Shaping a minibinder against a Xenopus pentraxin fusion protein-like target

The surface this binder covers is mainly one face of a helix, where a tryptophan and several leucines lie among charged side chains. It belongs to a pentraxin fusion protein-like sequence from Xenopus laevis, possibly a single domain. Every structure and outcome here is a computational prediction, and none comes from an assay.

The target: LFFLYLYIIEVNVARLGVASQSSTYNLDPMPGPDRAIDGSKQVNFYSHPCSHTSGDFEPWWRLDLKKSYMVKSVVIVNRMDCCSERLKGAQVHVGYSESNDNLLCGTITDVSQAIITLHCNWMEGRYVSVVIPGHKEFLSLCEVQRRGDWLNRTLELVHKLEYGVGI

The starting binder, 78 residues long: PSEEEELEAMKREFRRRLAILKERVSKLKASPEFVETAQEVVQIFEDRMKEPEPIDMQEMIMAMAILRRMFELVARNQ

Folding the sequences together gives this model.
Amino acid sequence: LFFLYLYIIEVNVARLGVASQSSTYNLDPMPGPDRAIDGSKQVNFYSHPCSHTSGDFEPWWRLDLKKSYMVKSVVIVNRMDCCSERLKGAQVHVGYSESNDNLLCGTITDVSQAIITLHCNWMEGRYVSVVIPGHKEFLSLCEVQRRGDWLNRTLELVHKLEYGVGI
Amino acid sequence: PSEEEELEAMKREFRRRLAILKERVSKLKASPEFVETAQEVVQIFEDRMKEPEPIDMQEMIMAMAILRRMFELVARNQ
């Protein structure tokens, strides 16, 4: 059995990847998809904007990691100044498709606390997505993080040591 | 022996070997870039071992494999 993971080459763009979402709520400042990966864990939208869609049917948010990663878990910071129930029933997917039909990591069932952890059991994928299925809703995410990065990062560094420093 | 007992034994061995690797990297006479990169691996491992979140068996197996490879790379570059 190989413990062969494809070596992950560090990209010069942000390590968190590139975010997109189904729509962006028209507000100043704009609550674009990058608000979910800006490092803030603030839960009051008016103190620090979260990502926020319009009232789409099946709204979604998606992170393109730019390469394959093993995802141990996904941590979501929900909005708490209002409207925290909107996230109940949201699904988190990990996979290689740009659509929202990748493998299910988990479904958000408890929104009583801001920080929600979904265990993905080291799913491999390039895309991490959050979708509220089956109805119109607003999707707001104050932060999305993935866990397991310490092993992914050390594998990248070992690759550098094997093949020389640099890209 | 239980899986929990195996995991704790593996964590002890990992900590022991990590300390040895750290010492070897500190004395390594390789390029500054190689040394800095090797030191970063050691630092990431040290930082993770201080975190309260448990390390599971799959994580520990992967970390031990990476640590073994680090020993090989350091040995080749002495």
């Amino acid at each position: 059995l190989f413990f062969l993971y494809l070596y992950i080459i560090e990209v010069n763009v942000a390590r968190l990847g590139v975010a997109s979402q189904s729509s962006t709520y028209n507000l100043d400042p704009m609550p674009g998809p990058d608000r979910a990966i800006d490092g803030s864990k603030q839960v009051n939208f008016y103190s620090h904007p979260c990502s926020h869609t319009s009232g789409d049917f099946e709204p979604w948010w998606r992170l393109d990691l730019k390469k394959s990663y093993m995802v141990k878990s996904v941590v979501i910071v929900n909005r708490m100044d209002c409207c925290s129930e909107r996230l109940k029933g949201a699904q988190v997917h990990v996979g290689y498709s740009e659509s929202n039909d990748n493998l299910l990591c988990g479904t958000i069932t408890d929104v009583s606390q801001a920080i929600i952890t979904l265990h993905c059991n080291w799913m491999e994928g390039r895309y991490v997505s959050v979708v509220i299925p089956g109805h119109k809703e607003f999707l707001s995410l104050c932060e999305v993080q993935r866990r397991g990065d310490w092993l992914n990062r050390t594998l990248e560094l070992v690759h550098k040591l094997e093949y020389g420093v640099g890209i | 022996p239980s899986e929990e007992e195996e995991l704790e034994a593996m964590k002890r061995e990992f900590r022991r070997r990590l300390a040895i690797l750290k010492e070897r990297v500190s004395k390594l006479k390789a390029s500054p870039e190689f040394v800095e990169t090797a030191q970063e691996v050691v630092q990431i491992f040290e930082d993770r071992m201080k975190e309260p979140e448990p390390i599971d068996m799959q994580e520990m197996i992967m970390a031990m494999a990476i640590l073994r490879r680090m020993f090989e790379l350091v040995a080749r570059n002495q």

At the outset, the binder's second and third helices, joined by a loop, lie against the target's Trp150, Leu151, Thr154, Leu157 and Leu161. Each mutant is built on the best design so far, the current lead, and compared with it. Mutations are always in the binder.

In the model, do Asp47→Asn and Phe71→Asp tighten or loosen the complex? Prediction: neither, and the starting design stays. These positions, in the second and third helices respectively, make no steady contact with the target before or after, which probably explains the indifference.

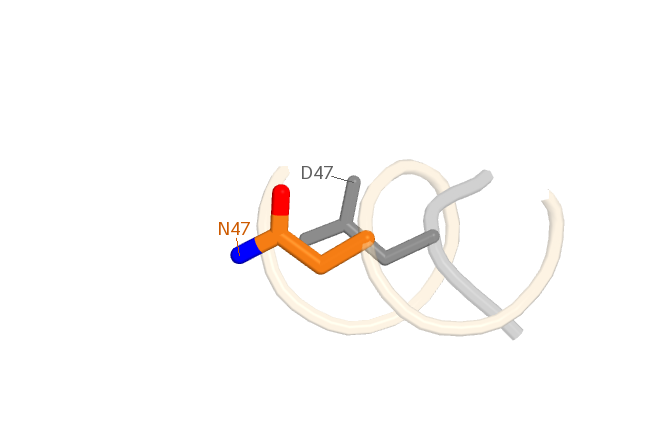
Asp47→Asn, with no target residue near enough to draw; close-ups show old side chains in gray, new ones in orange and target residues in blue. Dashes in these pictures mark polar contacts in a single prediction; the text counts only contacts that most of the models share.

Would Glu51→Arg and Glu53→Asp hurt how the binder sticks? Prediction: no, they should help greatly, and this mutant becomes the current lead. Both sit in the loop. Glu51 had no steady partner, whereas the long, hydrogen-donating arginine reaches the target's Ser68 and bonds to it. Position 53 trades a salt bridge with the target's Arg147 for packing against its Lys67. The loop seems to find a better anchorage, though the two mutations share the credit.

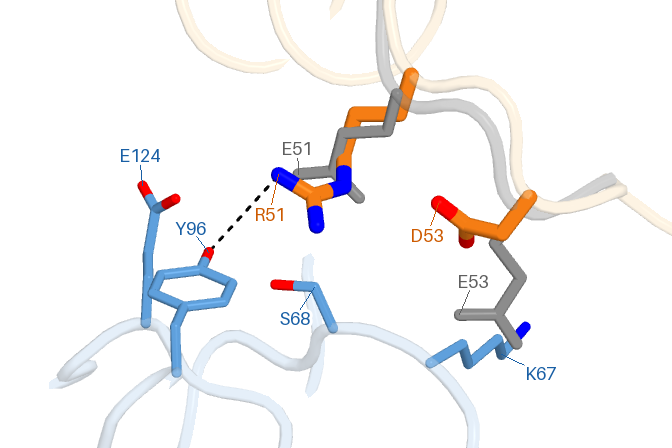
Glu51→Arg and Glu53→Asp near the target's Lys67, Ser68, Tyr96 and Glu124, with the old binder laid onto the new pose.

Does the mutant with Phe34→Leu and Gln58→Val bind less or more avidly? Prediction: about equally, so it is set aside. In the second helix, leucine packs against the target's Leu161 as phenylalanine did, suggesting that an aromatic ring is optional. In the third, valine gives up only a glancing contact with the target's Tyr7.

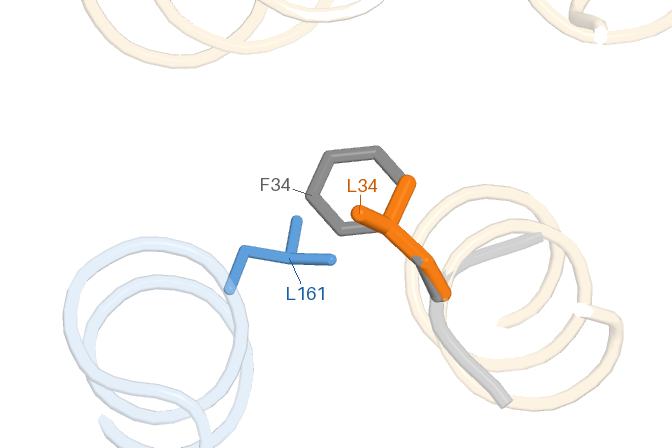
Phe34→Leu beside the target's Leu161.

What is the verdict on Ile44→Asp and Ile66→Leu? Prediction: very unfavourable, with much weaker binding. Ile44, in the second helix, nestles among the target's Met70, Trp150, Arg153 and Thr154. Aspartate forms a salt bridge to Arg153 and a hydrogen bond to Thr154 but gives up that packing. Since Leu66, in the third helix, retains contact with the target's Leu155, the likelier culprit is a charge placed in a greasy site.

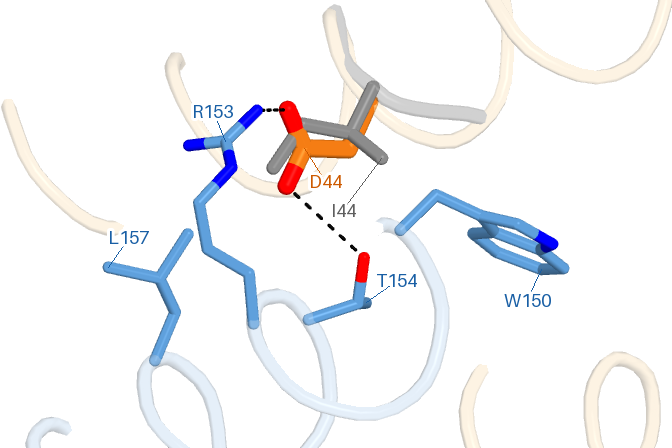
Ile44→Asp among the target's Trp150, Arg153, Thr154 and Leu157, with the old binder laid onto the new pose.

After Phe45→Lys and Arg48→Ser, does binding go down? Prediction: yes, it goes down. Both original side chains lean from the second helix onto the target's Trp150. Lysine keeps only the contact with the target's Thr154, and serine still meets the tryptophan but offers little surface. Thinner cover of the ring may be the cost, along with the lost bond from the binder's Arg51 to Ser68.

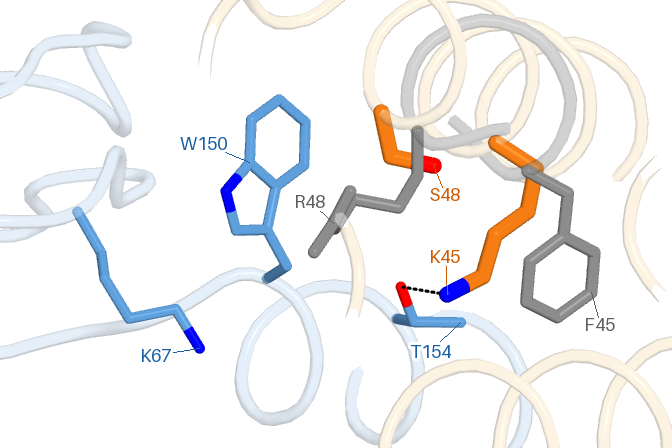
Phe45→Lys and Arg48→Ser near the target's Lys67, Trp150 and Thr154.

Do Asp47→Asn, Pro54→Glu and Leu67→Ile tighten or loosen the modelled complex? Prediction: they tighten it, and all three enter the current lead. In the loop, Pro54 only brushed the target's Lys67; glutamate packs against it and makes hydrogen bonds involving the backbone at Lys67 and Ser68. Asn47 grazes the target's Glu124, the binder's Ile67 touches nothing steadily, and its Arg51 now rests on the target's Tyr96. The new loop bonds are a plausible, though unisolated, cause.

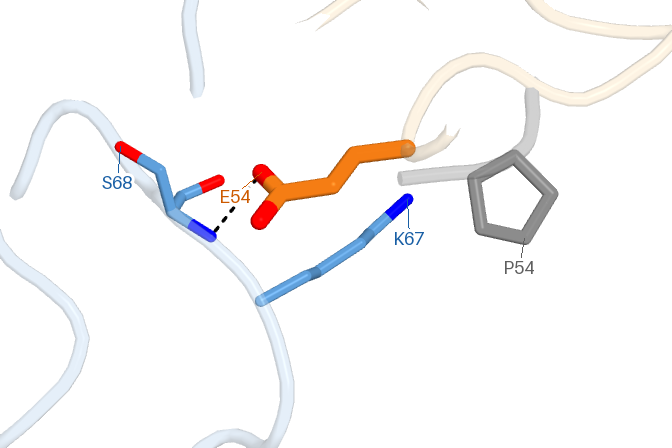
Pro54→Glu beside the target's Lys67 and Ser68.

Would Glu40→Met and Glu59→Gln hurt binding? Prediction: no, likely no real effect, and the current lead stands. Met40, in the second helix, keeps the packing on the target's Leu157 without the salt bridge to Arg153. Gln59, in the third, stays on the target's Leu151 but loses a salt bridge to Lys67, a hydrogen bond to Trp150 and an unfavourable closeness to Asp149. These charges appear dispensable, or their effects cancel.

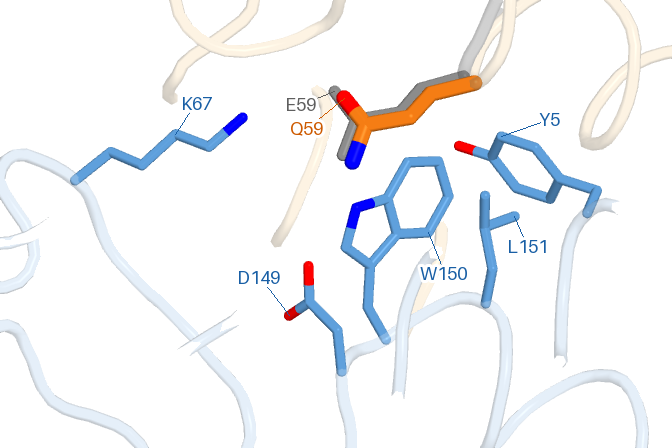
Glu59→Gln near the target's Lys67, Asp149, Trp150 and Leu151.

With Phe45→Gln, Arg48→Gln and Ile55→Ala, does the binder hold less or more avidly? Prediction: less avidly. Both glutamines still touch the target's Trp150, and loop position 55 only skims it either way. However, position 45 leaves the target's Thr154, and the binder's Arg51 and Glu54 lose links to Tyr96 and Ser68. Smaller side chains here may support the loop less well.

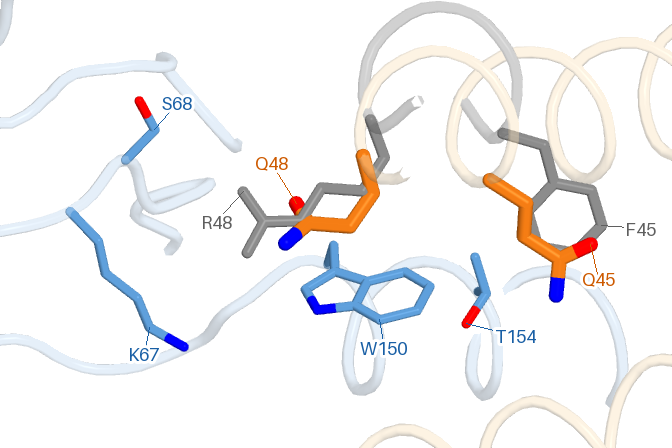
Phe45→Gln and Arg48→Gln near the target's Lys67, Ser68, Trp150 and Thr154.

How do Asn47→Asp and Arg48→Met fare? Prediction: very poorly, with much weaker binding. Asp47 loses the light touch on the target's Glu124, a carboxylate it might repel. Met48 still lies on the target's Trp150, but the whole binder shifts, and its Ile44, Phe45 and Arg51 all shed contacts. An earlier lead tolerated Asp47, so losing the arginine may matter, alone or in combination.

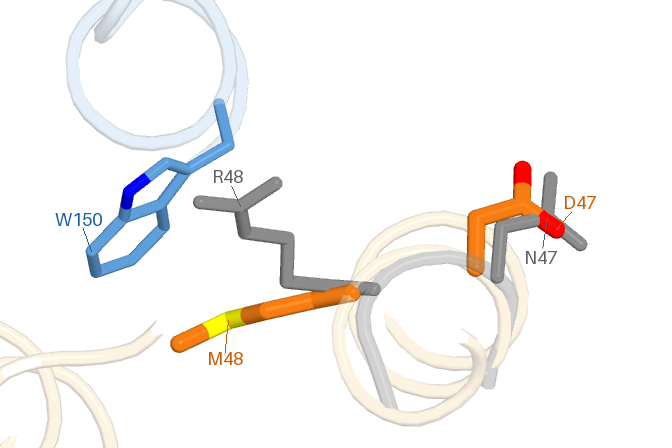
Asn47→Asp and Arg48→Met near the target's Trp150, with the old binder laid onto the new pose.

Does binding drop after Glu54→Asn and Glu59→Ala? Prediction: yes, it drops. The shorter Asn54 loses the hydrogen bonds to the target's Lys67 and Ser68, while Ala59 scarcely reaches its Trp150 and Leu151. Glutamine was tolerated at 59, so lost packing there, or the loosened loop, explains more than the missing charge at 59 does.

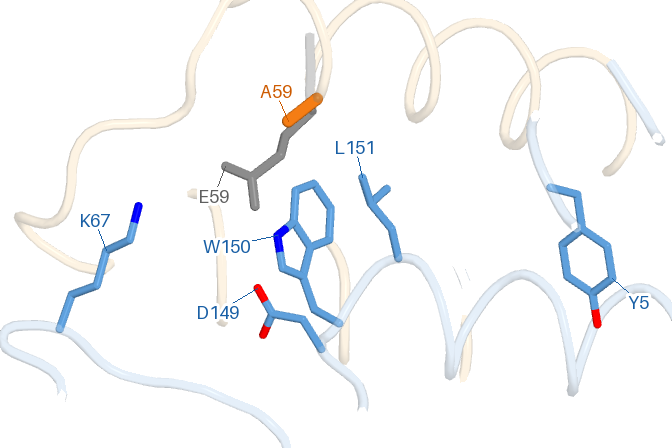
Glu59→Ala near the target's Lys67, Asp149, Trp150 and Leu151.

In the model, do Glu54→Leu and Met62→Phe tighten or loosen the complex? Prediction: they loosen it greatly. Leu54 rests on the target's Ser68, but its side chain cannot hydrogen-bond, and the loop bonds disappear. In the third helix, Met62 lay against the target's Tyr5 and Leu151; phenylalanine keeps Leu151 and meets Leu4, Tyr7 and Ile8 instead. Touching more residues need not mean fitting better.

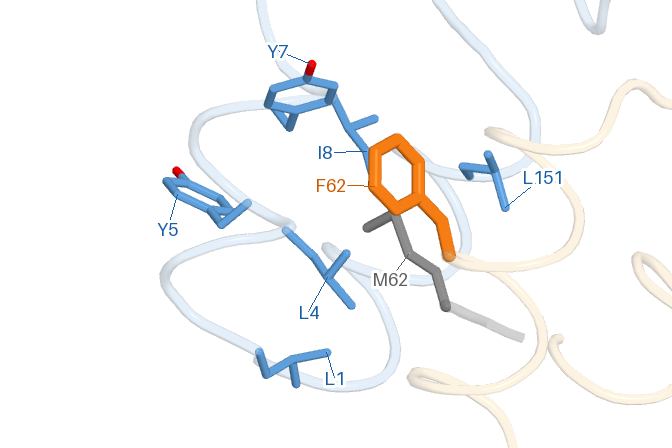
Met62→Phe among the target's Leu4, Tyr5, Tyr7, Ile8 and Leu151.

Would Glu40→Trp, Glu59→Asn and Met62→Ile hurt? Prediction: probably no real effect, so nothing is carried forward. Trp40 only grazes the target's Leu157, while Asn59 and Ile62 both keep hold of its Leu151. Again the salt bridges from 40 and 59 vanish without a net cost, and an aliphatic side chain seems adequate at 62.

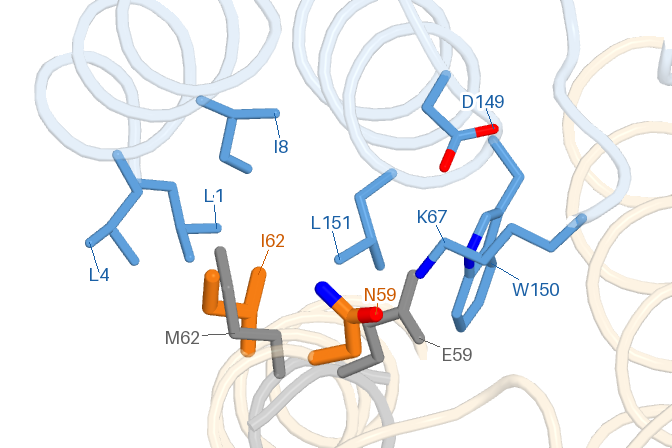
Glu59→Asn and Met62→Ile near the target's Leu4, Ile8, Lys67, Trp150 and Leu151.

Is the mutant with Glu33→Ser, Arg51→Trp and Ile55→Leu a less or more avid binder? Prediction: less avid. Ser33, in the second helix, forfeits a salt bridge to the target's Lys160. Trp51 finds no steady partner where arginine lay on the target's Tyr96, and the binder's Glu54 loses its hydrogen bonds. Leu55 packs better on the target's Trp150, apparently too little to compensate.

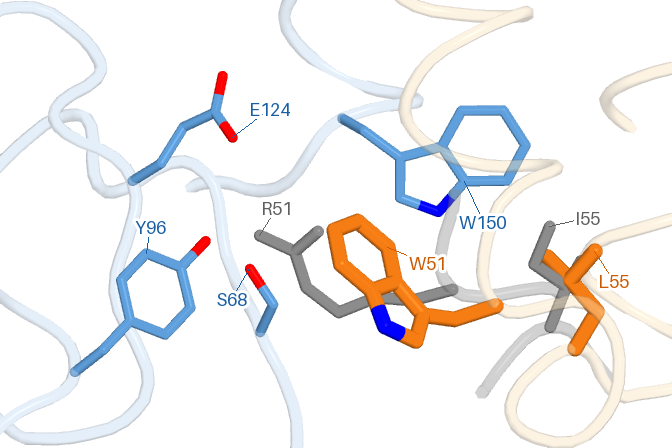
Arg51→Trp and Ile55→Leu near the target's Ser68, Tyr96, Glu124 and Trp150.

What is the verdict on Arg51→Lys and Met62→Phe? Prediction: strongly unfavourable for binding. Lysine keeps the charge yet loses the target's Tyr96, perhaps because it lacks arginine's flat guanidinium group. Phe62 now meets the target's Met70 and Trp122 alongside Leu151. Both mutants with this ring fare badly, hinting at excess bulk, although each also disturbs the loop.

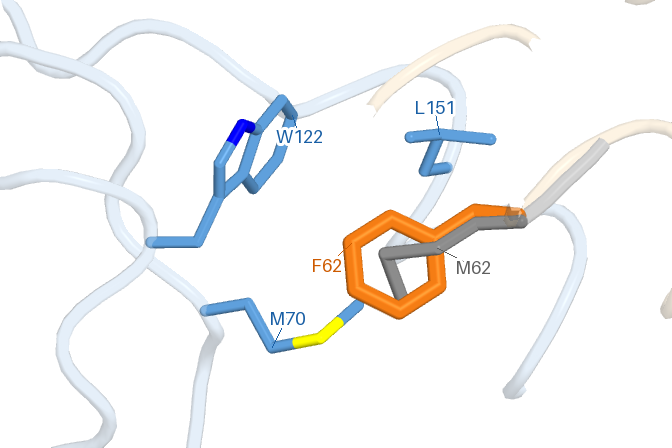
Met62→Phe near the target's Met70, Trp122 and Leu151, with the old binder laid onto the new pose.

After Glu40→Tyr and Ala63→Asn, does binding go down? Prediction: no, it goes up, and this mutant becomes the current lead. Tyr40 packs on the target's Leu157 without the Arg153 salt bridge. Asn63, in the third helix, leaves the target's Trp150 and just brushes Leu151. These local changes hardly explain the gain, which may arise elsewhere: the binder's Asn47 now hydrogen-bonds to the target's Glu124 and packs on Trp150.

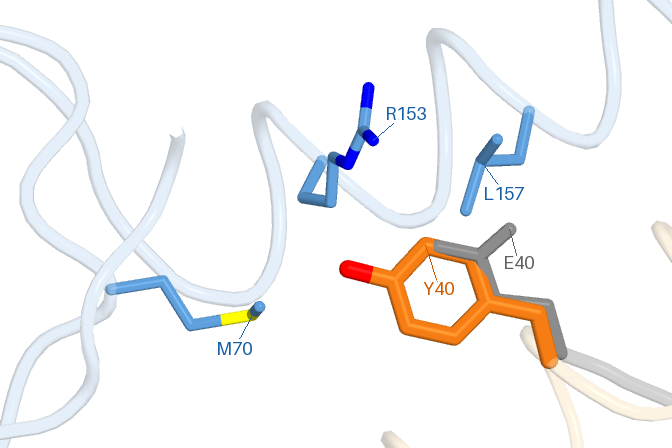
Glu40→Tyr near the target's Met70, Arg153 and Leu157.

Do Arg48→Thr and Arg76→Gln tighten or loosen the modelled complex? Prediction: they loosen it. Despite lying near the target's positive Lys67, Arg48 hydrogen-bonds to its Ser68 and covers its Trp150. The short threonine loses the bond and nearly all that packing. Position 76, in the third helix, has no steady contact either way, so suspicion falls on 48.

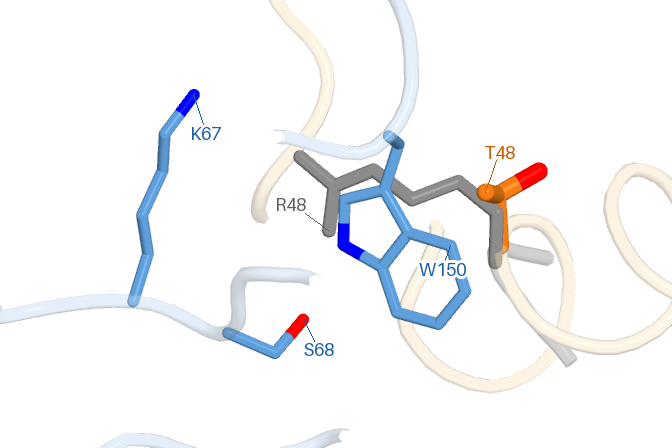
Arg48→Thr near the target's Lys67, Ser68 and Trp150.

Would Asn47→Asp, Arg48→Met and Gln58→Glu hurt binding? Prediction: yes, badly. The hydrogen bonds from 47 to the target's Glu124 and from 48 to its Ser68 both go, as does most of their packing on Trp150. The binder shifts, with Glu58 leaving a faint contact with the target's Tyr5 for Trp122. Neither new side chain at 47 or 48 donates a hydrogen bond, which may unseat this edge.

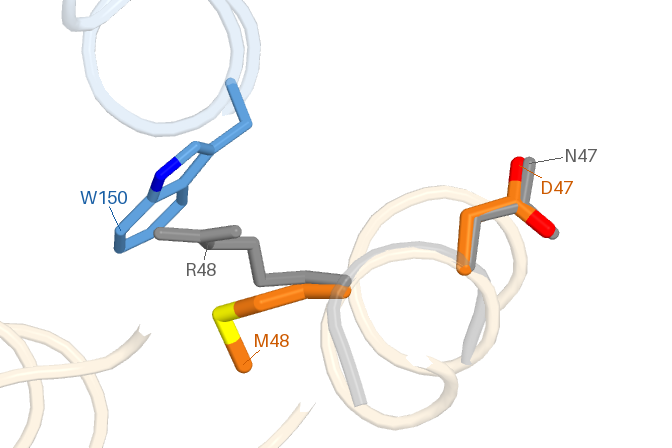
Asn47→Asp and Arg48→Met near the target's Trp150, with the old binder laid onto the new pose.

With only Asn47→Asp and Arg48→Met, does the binder hold less or more avidly than the current lead? Prediction: far less avidly. The model cannot place this mutant with confidence, so no new contacts can be described. Removing this pair's links to the target's Glu124, Ser68 and Trp150 seems damaging enough without any change at 58.

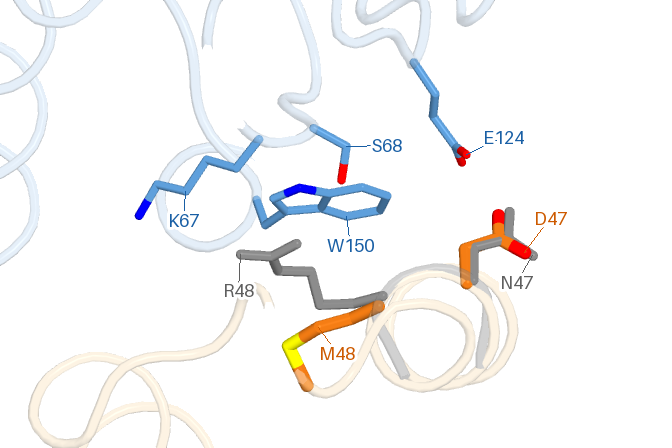
Asn47→Asp and Arg48→Met near the target's Lys67, Ser68, Glu124 and Trp150, with the mutant laid onto the earlier design's pose.

The best design overall carries Glu40→Tyr, Asp47→Asn, Glu51→Arg, Glu53→Asp, Pro54→Glu, Ala63→Asn and Leu67→Ile. It is predicted to bind far better than the start, with a confidently modelled interface.

Its sequence: PSEEEELEAMKREFRRRLAILKERVSKLKASPEFVETAQYVVQIFENRMKRPDEIDMQEMIMNMAIIRRMFELVARNQ

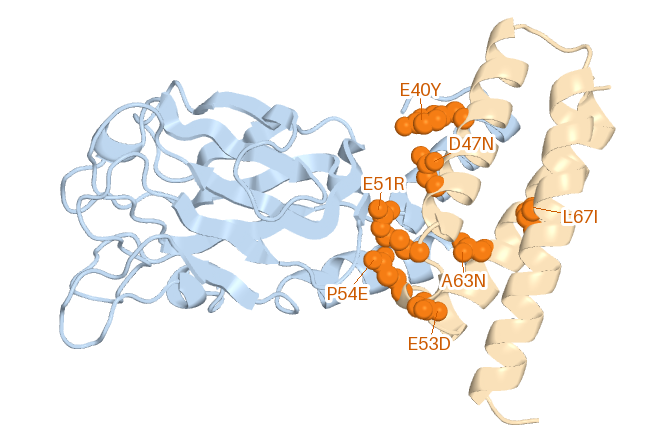
The whole final complex, with the target pale blue, the binder pale orange and side chains that differ from the start as orange spheres.

What, then, does this target want? The predictions favor hydrophobic cover along its helix: the binder's Ile44 on Trp150 and Thr154, Phe45 on Thr154, Tyr40 and Val41 on Leu157, phenylalanine or leucine at 34 on Leu161, and methionine or isoleucine at 62 on Leu151. The binder's Ile66 and Met70 extend that cover, and its Arg69 pairs with the target's Glu162.

Beside this patch, they favor precise polar partners: the binder's Asn47 for Glu124, Arg48 for Ser68 and Trp150, Arg51 for Tyr96, and Glu54 for Lys67 and Ser68. Salt bridges from 40 and 59 look optional. Since mutations always come in groups, the warnings are inferences, but the predictions argue against a charge at 44, phenylalanine at 62, replacing Arg48, Arg51 or Glu54, and especially Asp47 together with Met48.